Engineer: The target is a DUF2019 domain-containing protein from Methylocystis.

Target sequence: MPAKKRSPFAWIIIERFRQSAKVADFGYQQEDHAMQLAGLRAVDRAAKQLDLVCGPDGRLELVPLLDDPDLSVAVFAAGYLVKRMPERALAVLNDIEQRGHVEVRMTAGSILRRYKKGELDM

Starting nanobody, numbered sequentially along the chain: QVQLVESGGGLVQAGGSLRLSCAASRRTSSISETAWFRQAPGKEREFVAKIYRRSGKATYGDSVKGRFTISRDNAEYLVYLQMDSLKPEDTAVYYCAAVEYNLRLDSPKGYEYWGQGTQVTVSS

Computed backbone of the complex, before any changes:
């Protein structure tokens, strides 16, 4: 079967994901509850929009973000991908946990621990 | 890995005060937030208050604003909940919770570590 055509809106949704991940991480750095919450909600909405708009594998549009130079983007992308492609996403999460700035290390650690317990809601 | 123990619960008359304490089994620099939740019989767990480790900023649930104060020991492994002007509606089991990074800020699901709870009963 030929590859499913990508939604023309995938790039917009991916960019919203990117920017929202940065907002969530910056909110965390500033201990700004409202900013962090807004970022977390927007990241979640973008991931779910990909699932809805780009077909059942739409979440995989986040895969290029696993290599994003901004670790706040990569860590959230890995979190939203880990249930679907655990091998690569876990490698990214473990790497960030070892070498990222404090906030992304803690984010990666939380995702890893919840994934291992079967409690990750992403 | 982190164990939380609550203390300070008990029976108090309406209008009275109680102070709850939450102790962690070890000091950890990885905990970013400590919070109090409560659960009345037949209800879901309700957010009460949280405190950020680094800044000491606090956030409160609407039902307790102005009556409850969350604070911390400078040693960063004791967290307190001062409860003033208590009402019968405040009767619940109070739980201490903590997290390294809160993926779900407005939900108990955002917290990784939980205490066993301490009962607070406010009589009329």
């Amino acid at each position: 079967m030929p590859a499913k055509k990508r939604s023309p809106f995938a790039w917009i949704i991916i960019e919203r994901f990117r920017q929202s991940a940065k907002v969530a991480d910056f909110g965390y750095q500033q201990e700004d509850h409202a900013m962090q919450l807004a970022g977390l909600r927007a990241v979640d909405r973008a991931a779910k929009q990909l699932d809805l708009v780009c077909g059942p594998d739409g979440r995989l549009e986040l895969v290029p973000l696993l290599d994003d130079p901004d670790l706040s983007v990569a860590v959230f992308a890995a979190g939203y991908l880990v249930k679907r492609m655990p091998e690569r996403a876990l490698a990214v999460l473990n790497d960030i946990e070892q070498r990222g700035h404090v906030e992304v290390r803690m984010t990666a650690g939380s995702i890893l621990r919840r994934y291992k317990k079967g409690e990750l809601d992403m | 890995q982190v164990q939380l123990v609550e203390s300070g619960g008990g029976l108090v008359q309406a209008g009275g005060s109680l102070r709850l304490s939450c102790a962690a089994s070890r000091r950890t620099s990885s905990i970013s937030e400590t919070a109090w939740f409560r659960q009345a019989p037949g209800k879901e767990r309700e957010f009460v208050a949280k405190i950020y480790r680094r800044s000491g900023k606090a956030t409160y649930g609407d039902s307790v604003k102005g009556r409850f104060t969350i604070s911390r020991d400078n040693a960063e492994y004791l967290v307190y909940l001062q409860m003033d002007s208590l009402k019968p509606e405040d009767t619940a089991v109070y739980y201490c919770a903590a997290v390294e990074y809160n993926l779900r800020l407005d939900s108990p699901k955002g917290y990784e570590y939980w205490g066993q709870g301490t009962q607070v009963t406010v009589s009329s």

Analyst: All structures and binding changes here are computed, and none is confirmed by measurement.

Engineer: What does mutating the binder's tyrosine 52 to phenylalanine do?

Analyst: Predicted binding is weaker. In CDR2, Tyr52 rests against the target's Glu31, and without its hydroxyl the binder has no reliable placement. That packing alone doesn't explain the loss.

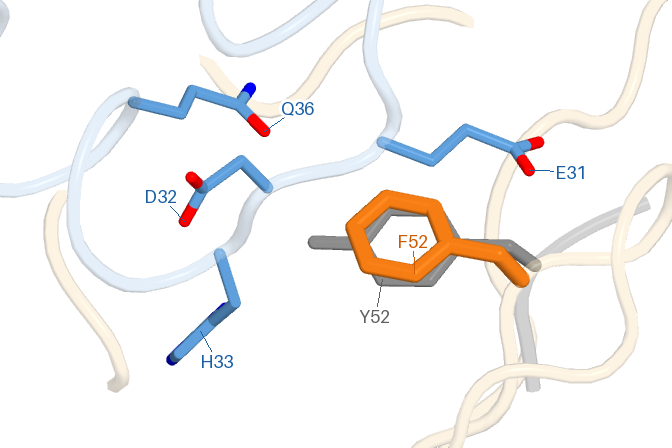
Tyrosine 52 to phenylalanine near target Glu31 and His33, with the old side chain gray, the new one orange and target residues blue. Each close-up shows one of several predicted models, with close polar atoms joined by dashes; the discussion ignores those that don't recur across predictions.

Engineer: And serine 29 to glycine, in CDR1?

Analyst: This mutant is expected to be a stronger binder and becomes the baseline. Neither residue keeps contact with the target, but the binder's Asp106 now meets target Leu37. Glycine's flexibility may help indirectly.

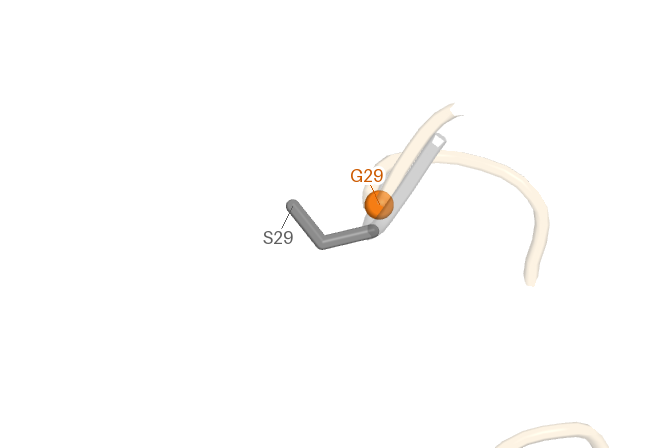
Serine 29 to glycine, with no target residue close enough to draw.

Engineer: How about leucine 105 to histidine, in CDR3?

Analyst: Predicted binding weakens. Leu105 sits against the target's Gln36, Leu37 and Leu40, whereas the mutant's position is uncertain. A polar ring probably suits this largely nonpolar helical patch less well.

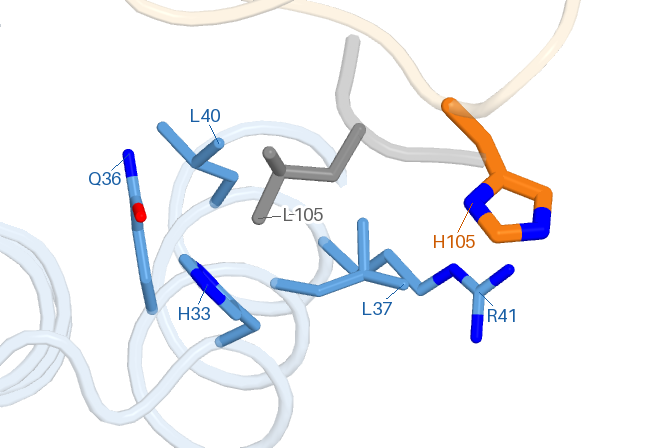
Leucine 105 to histidine beside target Gln36, Leu37 and Leu40.

Engineer: Take arginine 54 to glycine, tyrosine 101 to lysine, leucine 103 to phenylalanine and tyrosine 111 to lysine together.

Analyst: Expect a much weaker binder, with no dependable pose. In the baseline, Arg54 forms salt bridges with target Glu31 and Glu103, and Tyr101 lies against target Tyr28, Phe76, Met106 and Thr107. Leu103 meets the target's Ile111, while Tyr111 only grazes its Arg114. Replacing a well-packed ring with a charge could be costly, but no mutation is isolated.

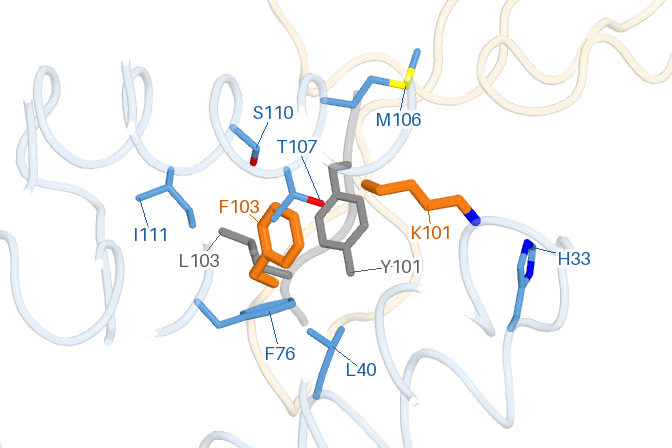
Tyrosine 101 to lysine and leucine 103 to phenylalanine near target Phe76, Met106 and Ile111.

Engineer: What about lysine 57 to arginine, tyrosine 101 to phenylalanine, leucine 103 to threonine and arginine 104 to aspartate?

Analyst: Predicted binding is far weaker, and the complex is poorly defined. Lys57 merely brushes target Gln30 and Glu31. Phe101 lacks the hydroxyl that may provide Tyr101's hydrogen bond to target Gln36, and Thr103 offers target Ile111 less nonpolar surface. Asp104 puts negative charge where arginine paired with target Asp44 and Asp121. Any of these could contribute.

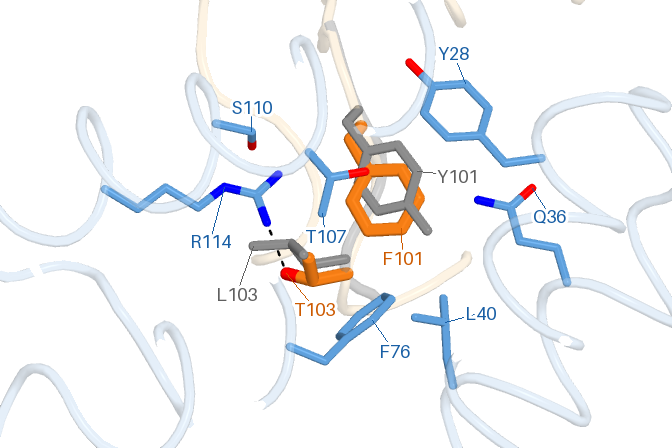
Tyrosine 101 to phenylalanine and leucine 103 to threonine near target Tyr28, Gln36 and Phe76.

Engineer: And leucine 103 to arginine alone?

Analyst: It is expected to be a far weaker binder, and no trustworthy arrangement emerges. Arginine presumably makes a poor substitute for leucine against the target's nonpolar Ile111, and target Arg114 nearby may repel it.

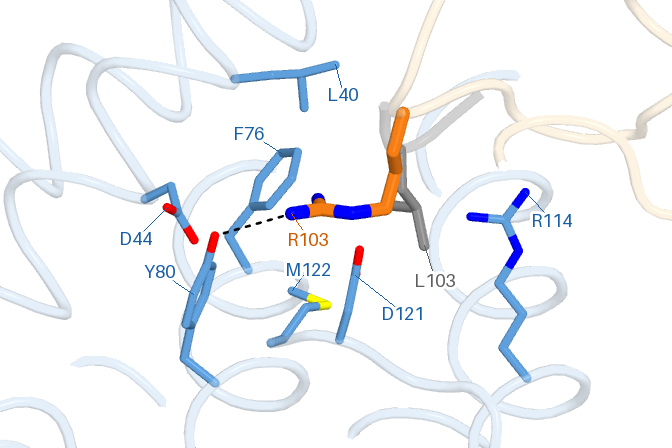
Leucine 103 to arginine near target Leu40, Phe76 and Arg114.

Engineer: Consider arginine 54 to asparagine, glutamate 100 to glutamine, arginine 104 to asparagine and leucine 105 to tyrosine.

Analyst: Predicted binding is stronger, and all four mutations enter the baseline. Asn54 gives up arginine's salt bridges but hydrogen-bonds to target Glu31. Gln100 trades a salt bridge with target Arg113 for a hydrogen bond, packs against target Met106, and bonds through its backbone to target Tyr28.

Asn104 loses the target's Asp44 and Asp121, only skimming its Arg114. Tyr105 keeps leucine's contacts, reaches target His33 and hydrogen-bonds to target Gln36, while binder Asp106 leaves target Leu37. The lost salt bridges appear dispensable, though this mutant can't apportion credit.

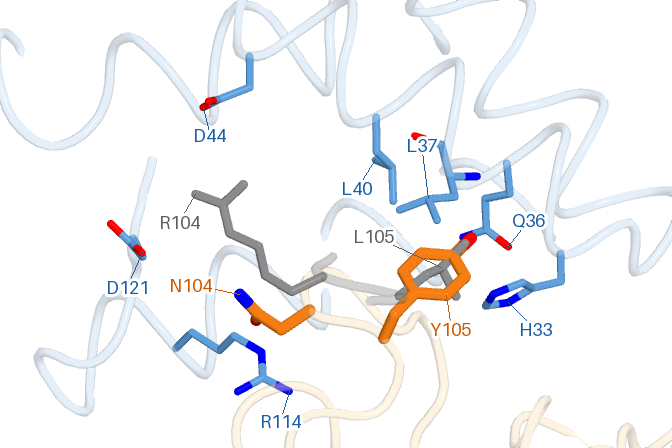
Leucine 105 to tyrosine and arginine 104 to asparagine near target Gln36, Leu37, Asp44 and Asp121.

Engineer: What if we revert glutamine 100 to glutamate?

Analyst: Predicted binding becomes much weaker. The salt bridge to target Arg113 returns and binder Tyr101 gains a backbone hydrogen bond to target Arg114, but positions 100 and 101 both lose target Met106. A neutral amide may fit better beside that methionine.

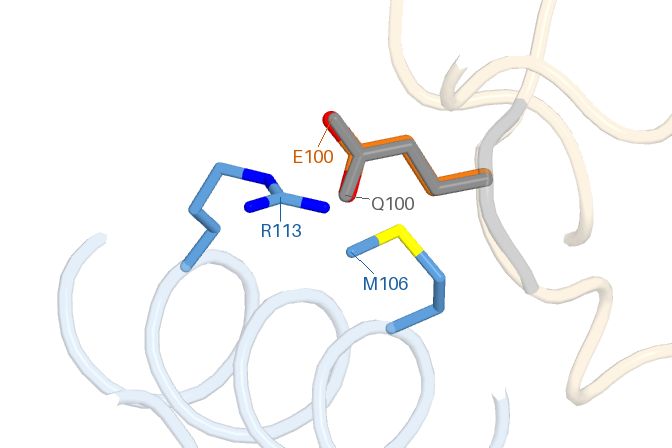
Glutamine 100 to glutamate beside target Met106 and Arg113.

Engineer: How does tyrosine 52 to phenylalanine fare on this baseline?

Analyst: The mutant is expected to be a weaker binder. Its ring still contacts target Glu31 and His33, but the hydrogen bond to His33 disappears. That may contribute, although phenylalanine also hurt when Tyr52 showed no such bond.

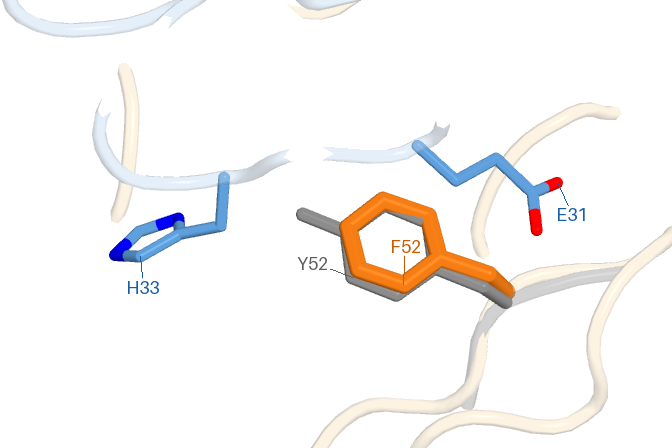
Tyrosine 52 to phenylalanine beside target Glu31 and His33.

Engineer: And reverting tyrosine 105 to leucine?

Analyst: Predicted binding is much stronger, making this the baseline. Leucine covers the same target residues, His33, Gln36, Leu37 and Leu40. Tyrosine's hydrogen bond to Gln36 goes, but the backbone of binder Asn102 forms one instead. The smaller side chain may let the loop settle better, so the earlier group probably improved despite Tyr105.

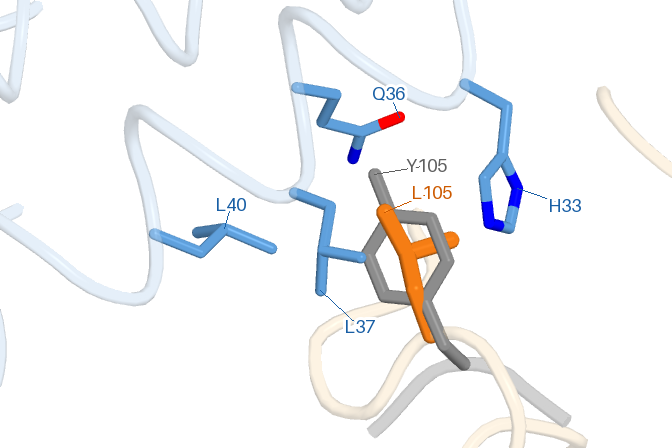
Tyrosine 105 to leucine against target His33, Gln36, Leu37 and Leu40.

Engineer: What comes of tyrosine 52 to phenylalanine, asparagine 54 to valine, leucine 105 to isoleucine and glutamate 112 to serine?

Analyst: A far weaker binder is expected, with its placement unresolved. Phe52 has already hurt alone, and valine's side chain cannot hydrogen-bond to target Glu31. Isoleucine changes the shape presented to target Leu37 and Leu40. Serine cannot replace Glu112's salt bridge to target Arg113. Their separate effects are unknown.

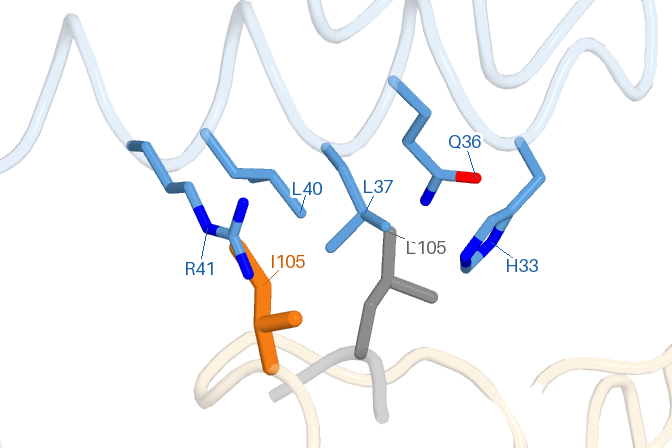
Leucine 105 to isoleucine near target Gln36, Leu37 and Leu40.

Engineer: What about glutamine 100 to glutamate with Leu105 in place?

Analyst: Predicted binding is weaker. Glutamate forms the salt bridge with target Arg113 and this time keeps both target Tyr28 and Met106, so lost packing can't be the whole explanation. Perhaps shedding water from the charge costs more than the bridge repays.

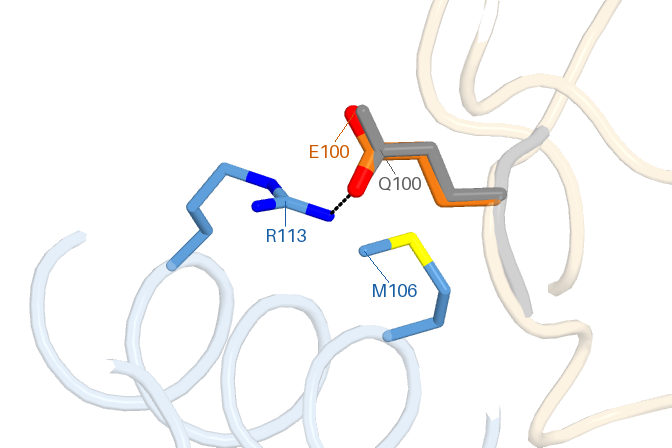
Glutamine 100 to glutamate near target Met106 and Arg113.

Engineer: And glycine 110 to aspartate, in CDR3?

Analyst: Expect much weaker binding, with no convincing pose. Gly110 hydrogen-bonds through its backbone to target Arg114. Despite its complementary charge, aspartate may crowd the site or disfavor a backbone shape that glycine allows.

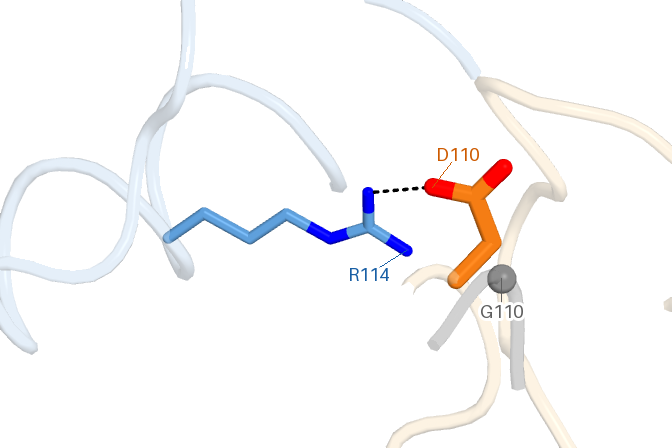
Glycine 110 to aspartate beside target Arg114.

Engineer: Take serine 32 to leucine, arginine 53 to asparagine, lysine 109 to tryptophan and glutamate 112 to tyrosine.

Analyst: Predicted binding is far weaker, and the binder cannot be placed reliably. In the baseline, Ser32 sits against target Tyr28, Arg53 grazes target Glu31, and Lys109's backbone bonds to target Arg114. Glu112 engages target Ser110 and Arg113. Added bulk or the lost acid could be responsible, but they can't be separated.

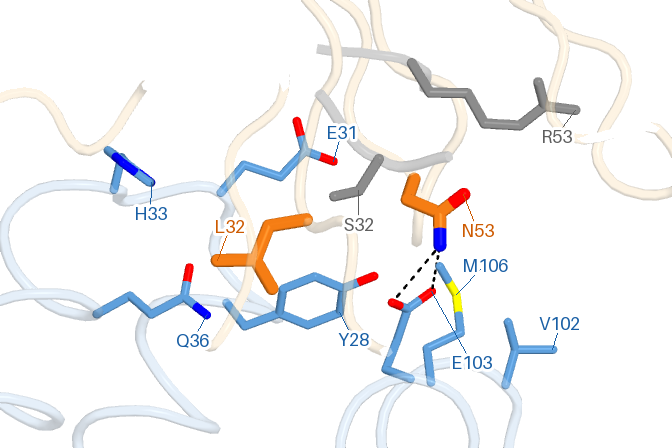
Serine 32 to leucine and arginine 53 to asparagine near target Tyr28 and Glu31.

Engineer: How about tyrosine 52 to histidine?

Analyst: That is expected to be a much weaker binder, with an uncertain pose. Tyrosine packs against target Glu31, and since neither histidine nor phenylalanine substitutes, both its reach and its hydroxyl may matter.

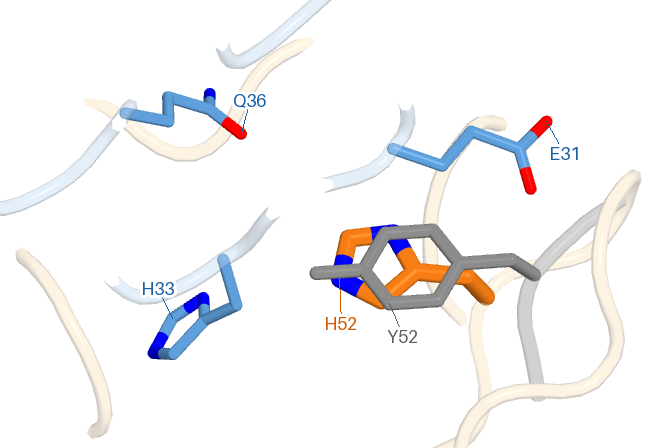
Tyrosine 52 to histidine near target Glu31, His33 and Gln36.

Engineer: Which design comes out best overall?

Analyst: The one carrying serine 29 to glycine, arginine 54 to asparagine, glutamate 100 to glutamine and arginine 104 to asparagine. Its predicted binding is far stronger than the starting design's, with a confidently modelled interface.

Final sequence: QVQLVESGGGLVQAGGSLRLSCAASRRTGSISETAWFRQAPGKEREFVAKIYRNSGKATYGDSVKGRFTISRDNAEYLVYLQMDSLKPEDTAVYYCAAVQYNLNLDSPKGYEYWGQGTQVTVSS

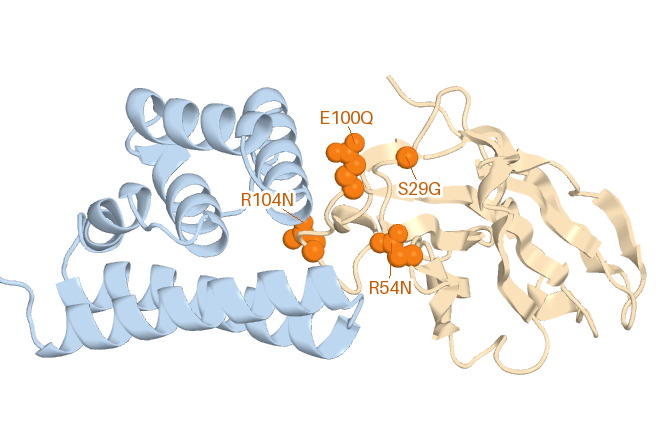
The final complex, with the target pale blue, the binder pale orange and side chains that differ from the start as orange spheres.

Engineer: What does this target want from a binder?

Analyst: The predictions favor nonpolar packing from CDR3: Leu105 on target Leu37 and Leu40, Leu103 on target Ile111, and Tyr101 among target Tyr28, Phe76, Met106 and Thr107. They prefer neutral Gln100 beside target Met106 and Arg113, Gly110 at target Arg114, and Gly29 away from the interface. In CDR2, Tyr52 covers target Glu31, which polar Asn54 and Ser55 hydrogen-bond. Glu112 pairs with target Arg113, though its value, like that of Tyr101, Asn54 and Asn104, is never isolated.

They disfavor histidine or tyrosine at binder position 105, arginine at 103, acids at 100 or 110, and phenylalanine or histidine at 52. Close fit and neutral hydrogen bonds appear to matter more here than added salt bridges.